# One Mutation at a Time: A Minibinder for a Helical Repeat Protein

The target was a tetratricopeptide repeat protein from Spirulina. Proteins of this family are built from repeated pairs of helices and often serve as docking surfaces for other proteins.

The patch considered here posed a mixed chemical problem. Leucine, methionine, alanine and proline made much of it greasy, which calls for binder side chains that shed water and fit closely. Arginine, glutamine, asparagine and tyrosine sat among them, and these polar groups favor partners that can offer charge or hydrogen bonds. A binder had to satisfy both kinds of neighbor at once.

Target sequence: MATRESLFLAYGEKQRLEQLAPLRMAMAANYLALGNGEQASELYQQAFTLAWAAQQYAYAGDALDALAALYSDYGQIDEAINLYQERIKAAQYAYDRYAVMETYDRIAQLHRRQGNYTAALNALRSGREVALELGHREGYFEEAMELVIQEQFEGN

Starting binder sequence: MKKLTKEEKEIKEKLGSDEAMSKLSFDEQLNYYDKAVESIAFSDDELDRVLKFLKKSKEKIIKKKKN

Co-folded model of the target and the binder:
């Protein structure tokens, strides 16, 4: 709490600082499109810090989603999972149940890549519960769970 | 309110023109972006123009990669 808010106290006006997170996210997306993942990651981290302190939970969640995807692309799967777990917290504060559902799917895919089939199934079950609440994509999660179970038996 | 540096004023004046913004390199845009984080001078209209420019820039980059 205090650490995340100290940047805003240094700049004075919270309202104007709330406008800067979207700018950093837009620039990060350009660097990512150019293939500069290091610069994109730095800008997404800055956007998260600004958005979280300003209680812009939708922007904060989008920044976490982008960071987790970058870490996954670089093969840092444990850190990507941790970032997706923080993404779910931001999505809950934003009342974005669709983002919660999608993020459980991403967490499950990463656990599946690591051979952590119990954790993958738990994440898919959580995603399915949100899908049922939304009335959308229940069949996807059911099929994904069946595929993970099959893969678990084949992999031992 | 904080006063803008001469460099910040020059960059902010260019913000009023899509043509002027498109002439900035990414390094110049980053320098402008960094100073904007330290500044409170952006209006909602100026933020919208920067976001629009950056979205157009991203679209151009993606099109080049497809070709």
């Amino acid at each position: 709490m205090a650490t995340r808010e100290s940047l805003f106290l240094a700049y004075g006006e919270k309202q104007r600082l709330e406008q800067l997170a979207p700018l950093r996210m837009a620039m990060a997306a350009n660097y990512l499109a150019l293939g500069n993942g290091e610069q994109a990651s730095e800008l997404y981290q800055q956007a998260f810090t600004l958005a979280w302190a300003a209680q812009q939970y939708a922007y904060a969640g989008d920044a976490l989603d982008a960071l987790a995807a970058l870490y996954s692309d670089y093969g840092q799967i444990d850190e990507a999972i941790n970032l997706y777990q923080e993404r779910i917290k931001a999505a809950q504060y934003a009342y974005d149940r669709y983002a919660v559902m999608e993020t459980y799917d991403r967490i499950a895919q990463l656990h599946r890549r690591q051979g952590n089939y119990t954790a993958a199934l738990n994440a898919l079950r959580s995603g399915r519960e949100v899908a049922l609440e939304l009335g959308h994509r229940e069949g996807y999660f059911e099929e994904a769970m069946e595929l993970v179970i099959q893969e678990q038996f084949e992999g031992n | 309110m904080k006063k803008l540096t001469k460099e910040e004023k020059e960059i902010k004046e260019k913000l009023g023109s899509d043509e002027a913004m498109s002439k900035l390199s990414f390094d110049e845009q980053l320098n402008y972006y960094d100073k904007a984080v330290e500044s409170i001078a952006f209006s909602d209209d100026e933020l919208d123009r920067v976001l629009k420019f950056l979205k157009k820039s991203k679209e151009k980059i993606i099109k080049k990669k497809k070709n």

Most of the patch lay on target helices, from Arg16 to Leu43, with Gly35 in a loop. The binder was a 67-residue minibinder. Nothing was tested in the laboratory: the structures and every effect on binding are a model's predictions. The starting binder could not be placed on the target with confidence, so its contacts could not be read. It served as the first baseline, and each candidate was compared with the baseline of the moment.

## 1. Leu51→Met

This mutation swapped one greasy side chain for another on binder helix 4. It was expected to leave affinity about where it was, and the baseline stayed unchanged. Neither version was placed confidently, so no contact could explain the result. The similar size and greasiness of leucine and methionine may be why little changed.

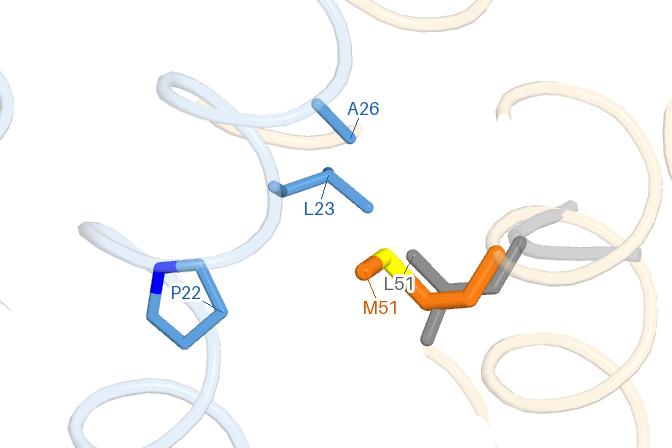
Close-up of Leu51→Met, old side chain gray, new one orange and target residues Pro22, Leu23 and Ala26 blue, with the old binder laid onto the new pose. These views use one predicted model apiece and draw its polar contacts as dashes; the discussion ignores those that don't recur across predictions.

## 2. Asp44→Trp

Here a small, negatively charged residue near the start of binder helix 4 became a large aromatic one. The predicted affinity hardly moved, and the mutation was not kept. That is a drastic chemical change for so little effect, but with both poses uncertain, the contacts could not say why.

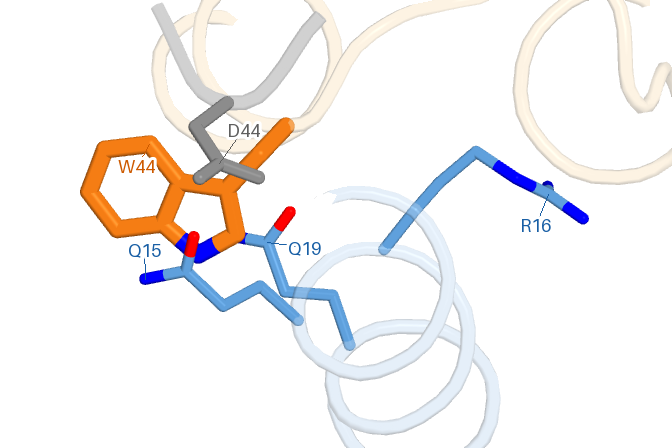
Close-up of Asp44→Trp near target residues Gln15, Arg16 and Gln19, with the old binder laid onto the new pose.

## 3. Lys58→Thr

Binder helix 4 exchanged a long, positively charged side chain for a short, neutral one. The modelled interaction got weaker, and the baseline kept its lysine. Threonine gives up both reach and charge, and either loss might have mattered. No reliable contacts were available to choose between them.

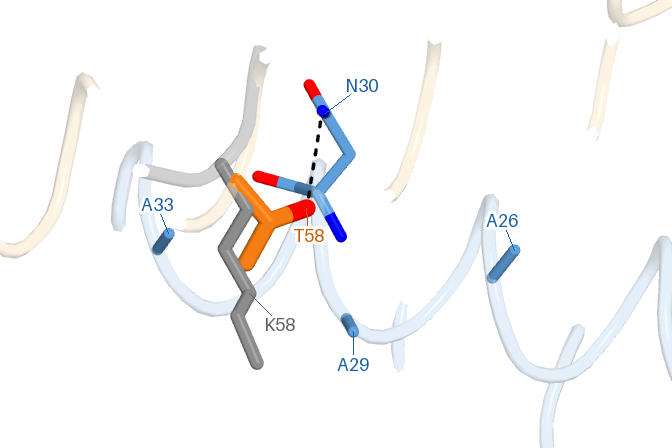
Close-up of Lys58→Thr near target residues Ala26, Ala29, Asn30 and Ala33.

## 4. Ile61→Val

This mutation, also on binder helix 4, trimmed a single carbon from a greasy side chain. It was expected to hurt binding, so isoleucine remained. Valine covers slightly less greasy surface, which is a possible reason, though the uncertain poses could not confirm it.

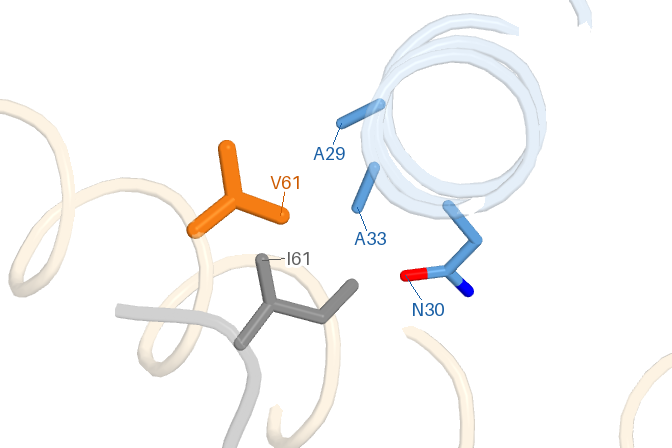
Close-up of Ile61→Val near target residues Ala29, Asn30 and Ala33, with the old binder laid onto the new pose.

## 5. Ile40→Gly

In the binder loop before helix 4, a bulky greasy residue gave way to glycine, which has no side chain beyond a hydrogen. The mutation was expected to enhance affinity, and this candidate became the new baseline. Contacts could now be read, but Gly40 itself only grazed the target's Arg16. The benefit may therefore have come from the loop's added freedom rather than from a new contact.

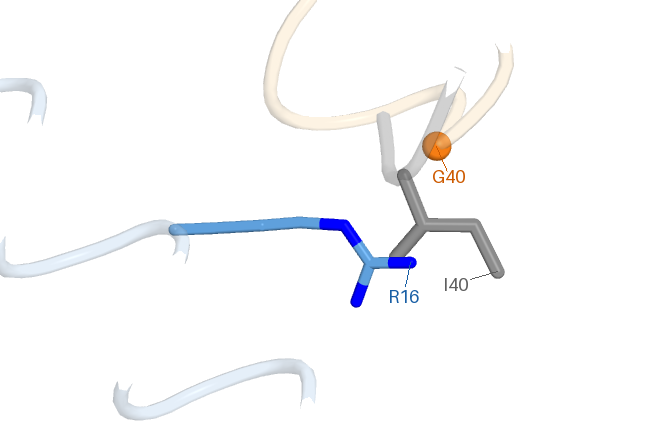
Close-up of Ile40→Gly near target residue Arg16, with the old binder laid onto the new pose.

## 6. Ile62→Arg

A greasy residue on binder helix 4 became long and positively charged. This was expected to reduce affinity, and the baseline carried on with Ile62. That isoleucine had made only a slight contact with the target's Ala33, and arginine made no lasting one. Elsewhere, the binder's Val37 came to rest on the target's Gln19, while the binder's Asp44 lost a hydrogen bond to the target's Gln15. A charged group probably suits a small greasy neighbor like alanine poorly.

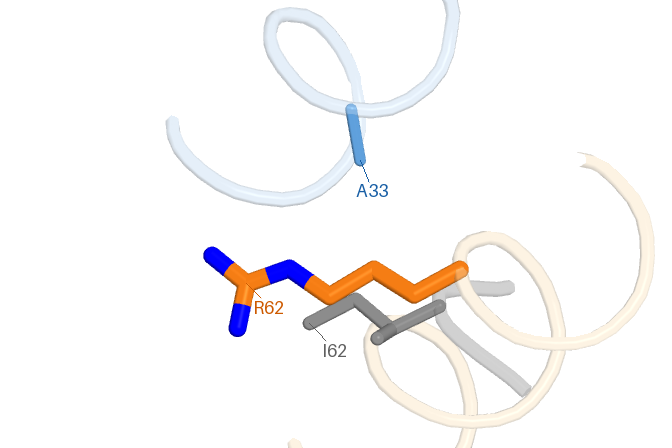
Close-up of Ile62→Arg near target residue Ala33.

## 7. Lys58→Gly

Position 58 was revisited on the new baseline, this time with the side chain removed altogether. The modelled interaction got much weaker, and Lys58 stayed. In the baseline, the lysine side chain had lain against the target's Ala29, while the residue's backbone formed a hydrogen bond to Asn30. The glycine candidate had no dependable pose. With no side chain, glycine could not replace the contact with Ala29, a likely part of the loss.

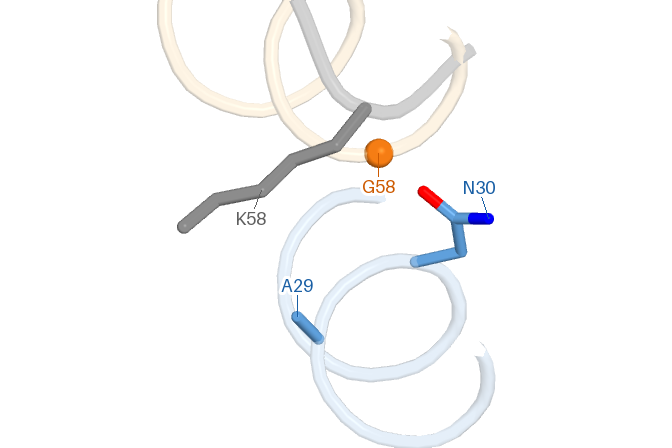
Close-up of Lys58→Gly near target residues Ala29 and Asn30, with the variant laid onto the earlier design's pose.

## 8. Lys65→Trp

Near the end of binder helix 4, a flexible charged residue became a broad aromatic one. The mutation was expected to hurt, and it was dropped. Lys65 had used its side chain to hydrogen-bond with the backbone of the target's Ala33, but the tryptophan version could not be placed with confidence. Tryptophan's rigid bulk was probably a poor stand-in for a slender, charged chain.

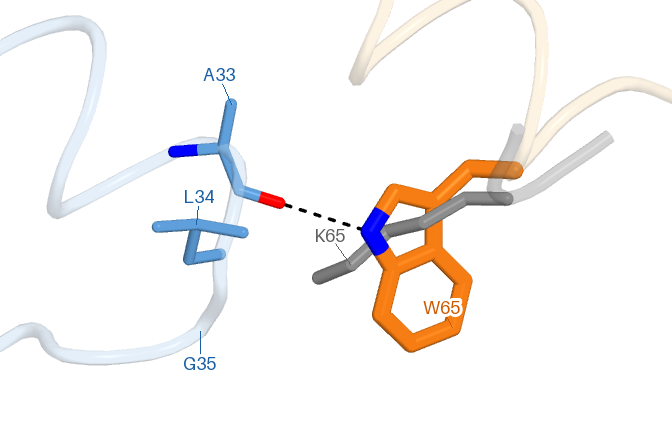
Close-up of Lys65→Trp near target residues Ala33, Leu34 and Gly35.

## 9. Asp27→Phe

On binder helix 3, a small acid was replaced by a large greasy ring. Predicted affinity fell sharply, so the aspartate was retained. It had formed a hydrogen bond with the target's Tyr31. Phenylalanine's side chain cannot form such a bond, which may have contributed to the loss of a trustworthy pose.

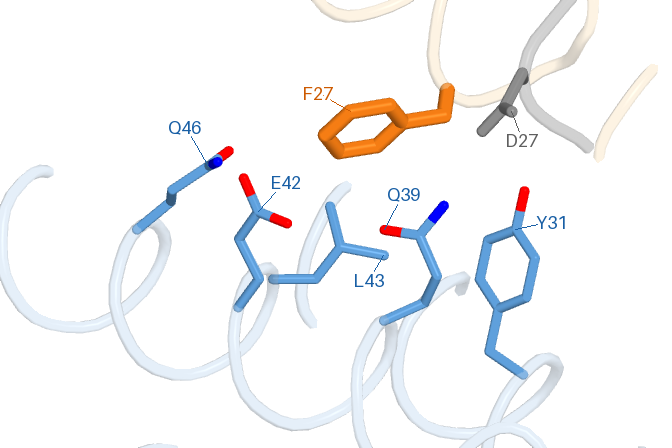
Close-up of Asp27→Phe near target residues Tyr31, Gln39, Glu42, Leu43 and Gln46.

## 10. Leu47→Asp

This mutation put a negative charge where binder helix 4 had carried a greasy side chain. It was expected to reduce affinity severely, and the baseline did not change. Leu47 had rested against the target's Gln19; with aspartate, the pose became unreliable. A short charged group holds on to water and could not easily replace leucine's greasy contact.

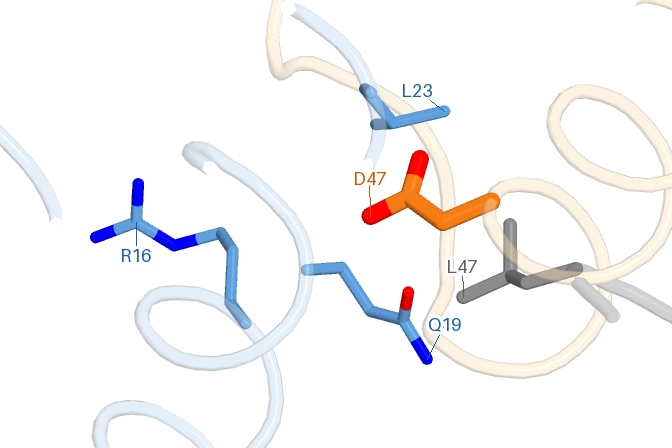
Close-up of Leu47→Asp near target residues Arg16, Gln19 and Leu23.

## 11. Ile61→Val

The one-carbon trim at position 61 was tried again, now on the baseline carrying Gly40. This time the modelled interaction got far weaker, and Ile61 was kept. The isoleucine had nestled against the target's Asn30, Ala33 and Leu34, whereas the valine candidate lacked a confident placement. Valine's smaller greasy surface remains a plausible reason, although the size of the drop is striking for so modest a change.

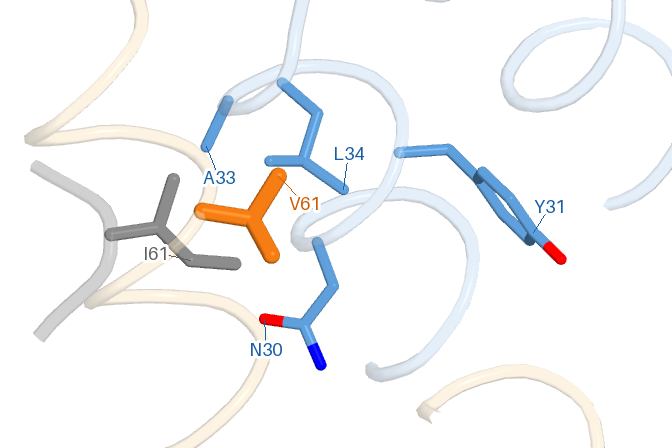
Close-up of Ile61→Val near target residues Asn30, Tyr31, Ala33 and Leu34, with the variant laid onto the earlier design's pose.

## 12. Leu51→Lys

Position 51 on binder helix 4 also came up again, with a charged residue in place of the greasy one. The mutation was expected to hurt badly, and leucine stayed in the baseline. Leu51 had pressed against the target's Pro22, a contact that could no longer be read once lysine was in place. Lysine's charge is a likely problem beside greasy proline, whereas the earlier methionine had kept the position greasy.

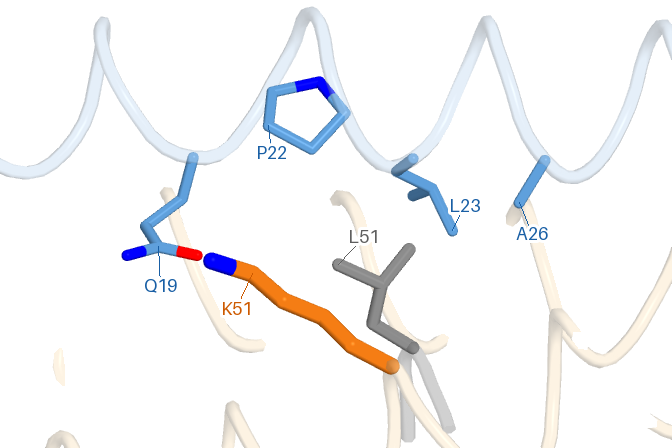
Close-up of Leu51→Lys near target residues Gln19, Pro22, Leu23 and Ala26, with the variant laid onto the earlier design's pose.

## 13. Lys58→Phe

Position 58 next received a large, uncharged aromatic ring. The modelled interaction got weaker, though not as drastically as with glycine, and lysine held its place. The baseline's contact with the target's Ala29 and its backbone hydrogen bond to Asn30 gave way to an uncertain pose. Phenylalanine has bulk but neither lysine's charge nor its flexible length, so bulk alone was probably not enough.

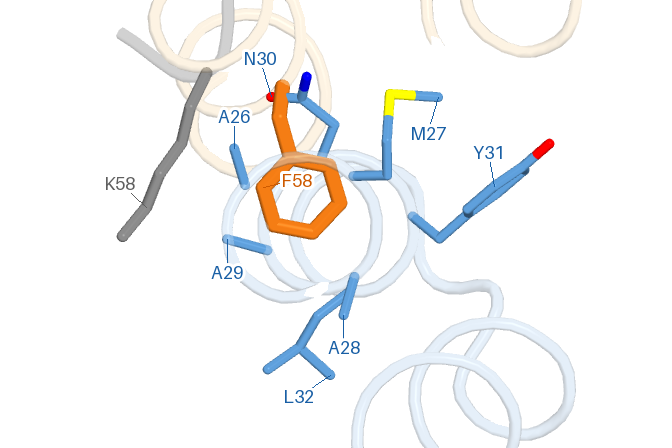
Close-up of Lys58→Phe near target residues Ala26, Met27, Ala28, Ala29, Asn30, Tyr31 and Leu32, with the variant laid onto the earlier design's pose.

## 14. Ser57→Lys

A small polar residue on binder helix 4 became long and positively charged. The change was expected to enhance affinity greatly, and this candidate became the baseline, carrying both Gly40 and Lys57. Yet position 57 made only a fleeting contact with the target's Asn30, before and after. Elsewhere, the binder's Val50 settled against the target's Leu23, while Asp27 lost its hydrogen bond to Tyr31 and Ile61 its contact with Asn30. These mixed changes do not explain so large a predicted gain.

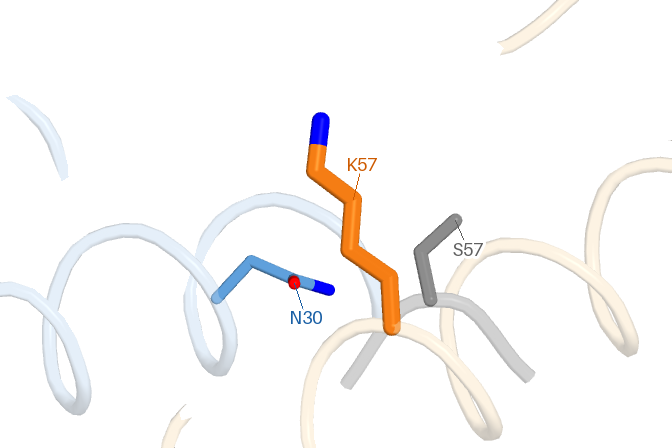
Close-up of Ser57→Lys near target residue Asn30.

## 15. Leu47→Tyr

Position 47 now received a larger aromatic side chain with a polar tip. Predicted affinity dropped steeply, so Leu47 remained. Locally, the tyrosine seemed to do more: it kept the contact with the target's Gln19, added a side-chain hydrogen bond to that residue's backbone, and reached Leu23. The binder's Asp27 also regained its bond to Tyr31. But the binder's Tyr33 lost its hydrogen bond to the backbone of Gln19, and both Val50 and Leu54 lost contact with Leu23. Tyrosine's extra size may have disturbed these neighbors.

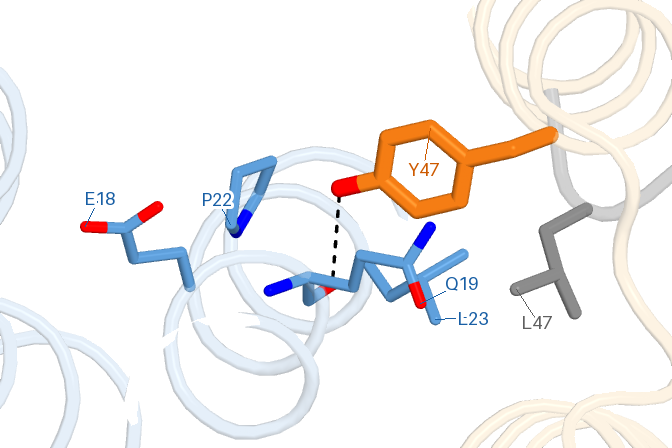
Close-up of Leu47→Tyr near target residues Glu18, Gln19, Pro22 and Leu23.

## 16. Met21→Ile

This mutation exchanged one greasy residue for another on binder helix 2. The modelled interaction stayed much the same, and the baseline kept methionine. Neither side chain made a lasting contact with the target, which fits the lack of effect. The binder's Phe26 did lose its contact with the target's Leu34, apparently at little cost.

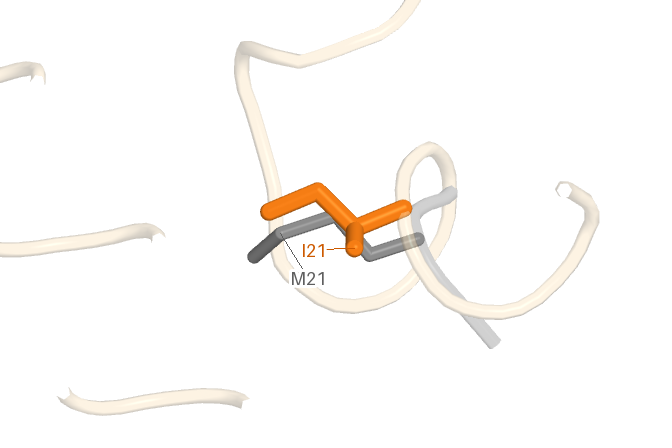
Close-up of Met21→Ile, with no target residue close enough to be drawn.

## 17. Asp34→Glu

On binder helix 3, one acid replaced another, keeping the negative charge but adding a carbon to the side chain. The mutation was expected to hurt binding severely, and aspartate stayed. Asp34 had formed a salt bridge with the target's Arg24, but the glutamate candidate had no dependable pose. Since the charge was unchanged, the extra length is the likelier culprit.

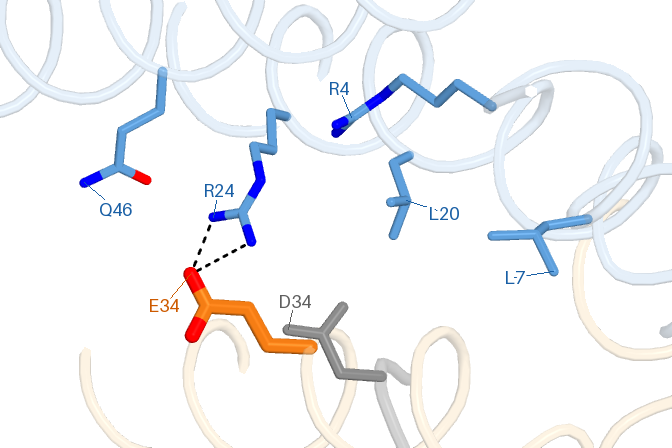
Close-up of Asp34→Glu near target residues Arg4, Leu7, Leu20, Arg24 and Gln46.

## The overall best design

The best design was the last baseline, which combined Ile40→Gly with Ser57→Lys. Its predicted affinity was far better than the starting binder's, and its modelled interface was confident.

Final binder sequence: MKKLTKEEKEIKEKLGSDEAMSKLSFDEQLNYYDKAVESGAFSDDELDRVLKFLKKKKEKIIKKKKN

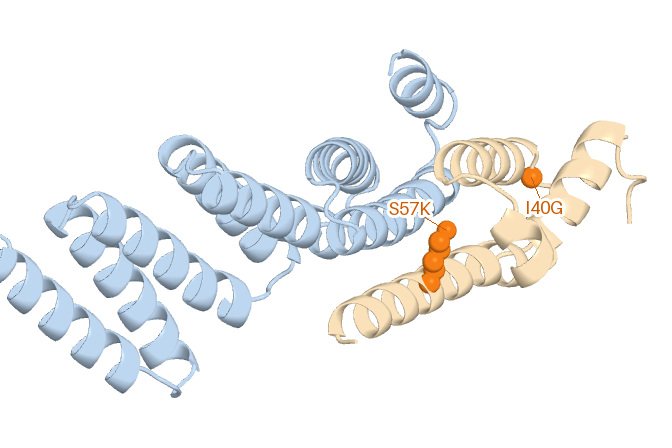
The whole final complex, with the target pale blue, the binder pale orange, and the side chains that differ from the start shown as orange spheres.

## What this target wants from a binder

The predictions favored a greasy core on binder helices 3 and 4. Leu47 lay against the target's Gln19, Leu51 against Pro22, and Ile61 against Ala33 and Leu34. Position 47 favored a side chain both greasy and compact, since aspartate and tyrosine both hurt. Position 51 tolerated methionine in the starting binder but not lysine in the later one. Position 61 favored isoleucine over valine in both settings.

Phe26, Leu30, Val37, Val50 and Leu54 extended this greasy surface across target residues from Gln19 to Leu34. None of them was mutated, so their importance is inferred from contacts alone.

Polar partners mattered around that core. Asp34 paired with the target's Arg24, and the predictions favored aspartate's exact length as well as its charge. Lys58 outperformed threonine, glycine and phenylalanine, which points to a long, flexible, charged side chain. Lys65, bonded to the backbone of Ala33, was preferred to tryptophan. Tyr33 reached the backbone of Gln19 but was never mutated.

Other lessons are less certain. Asp27 was much better than phenylalanine, yet its bond to Tyr31 was absent from the best design. Asp44 bonded to Gln19 there, although tryptophan had made little difference in the starting binder. Gly40 and Lys57 were both favored without contacts that explain why.

For a new binder, the predictions favor avoiding charge at positions 47 and 51, arginine at 62, extra bulk at 47, and even small changes in length at 34 and 61.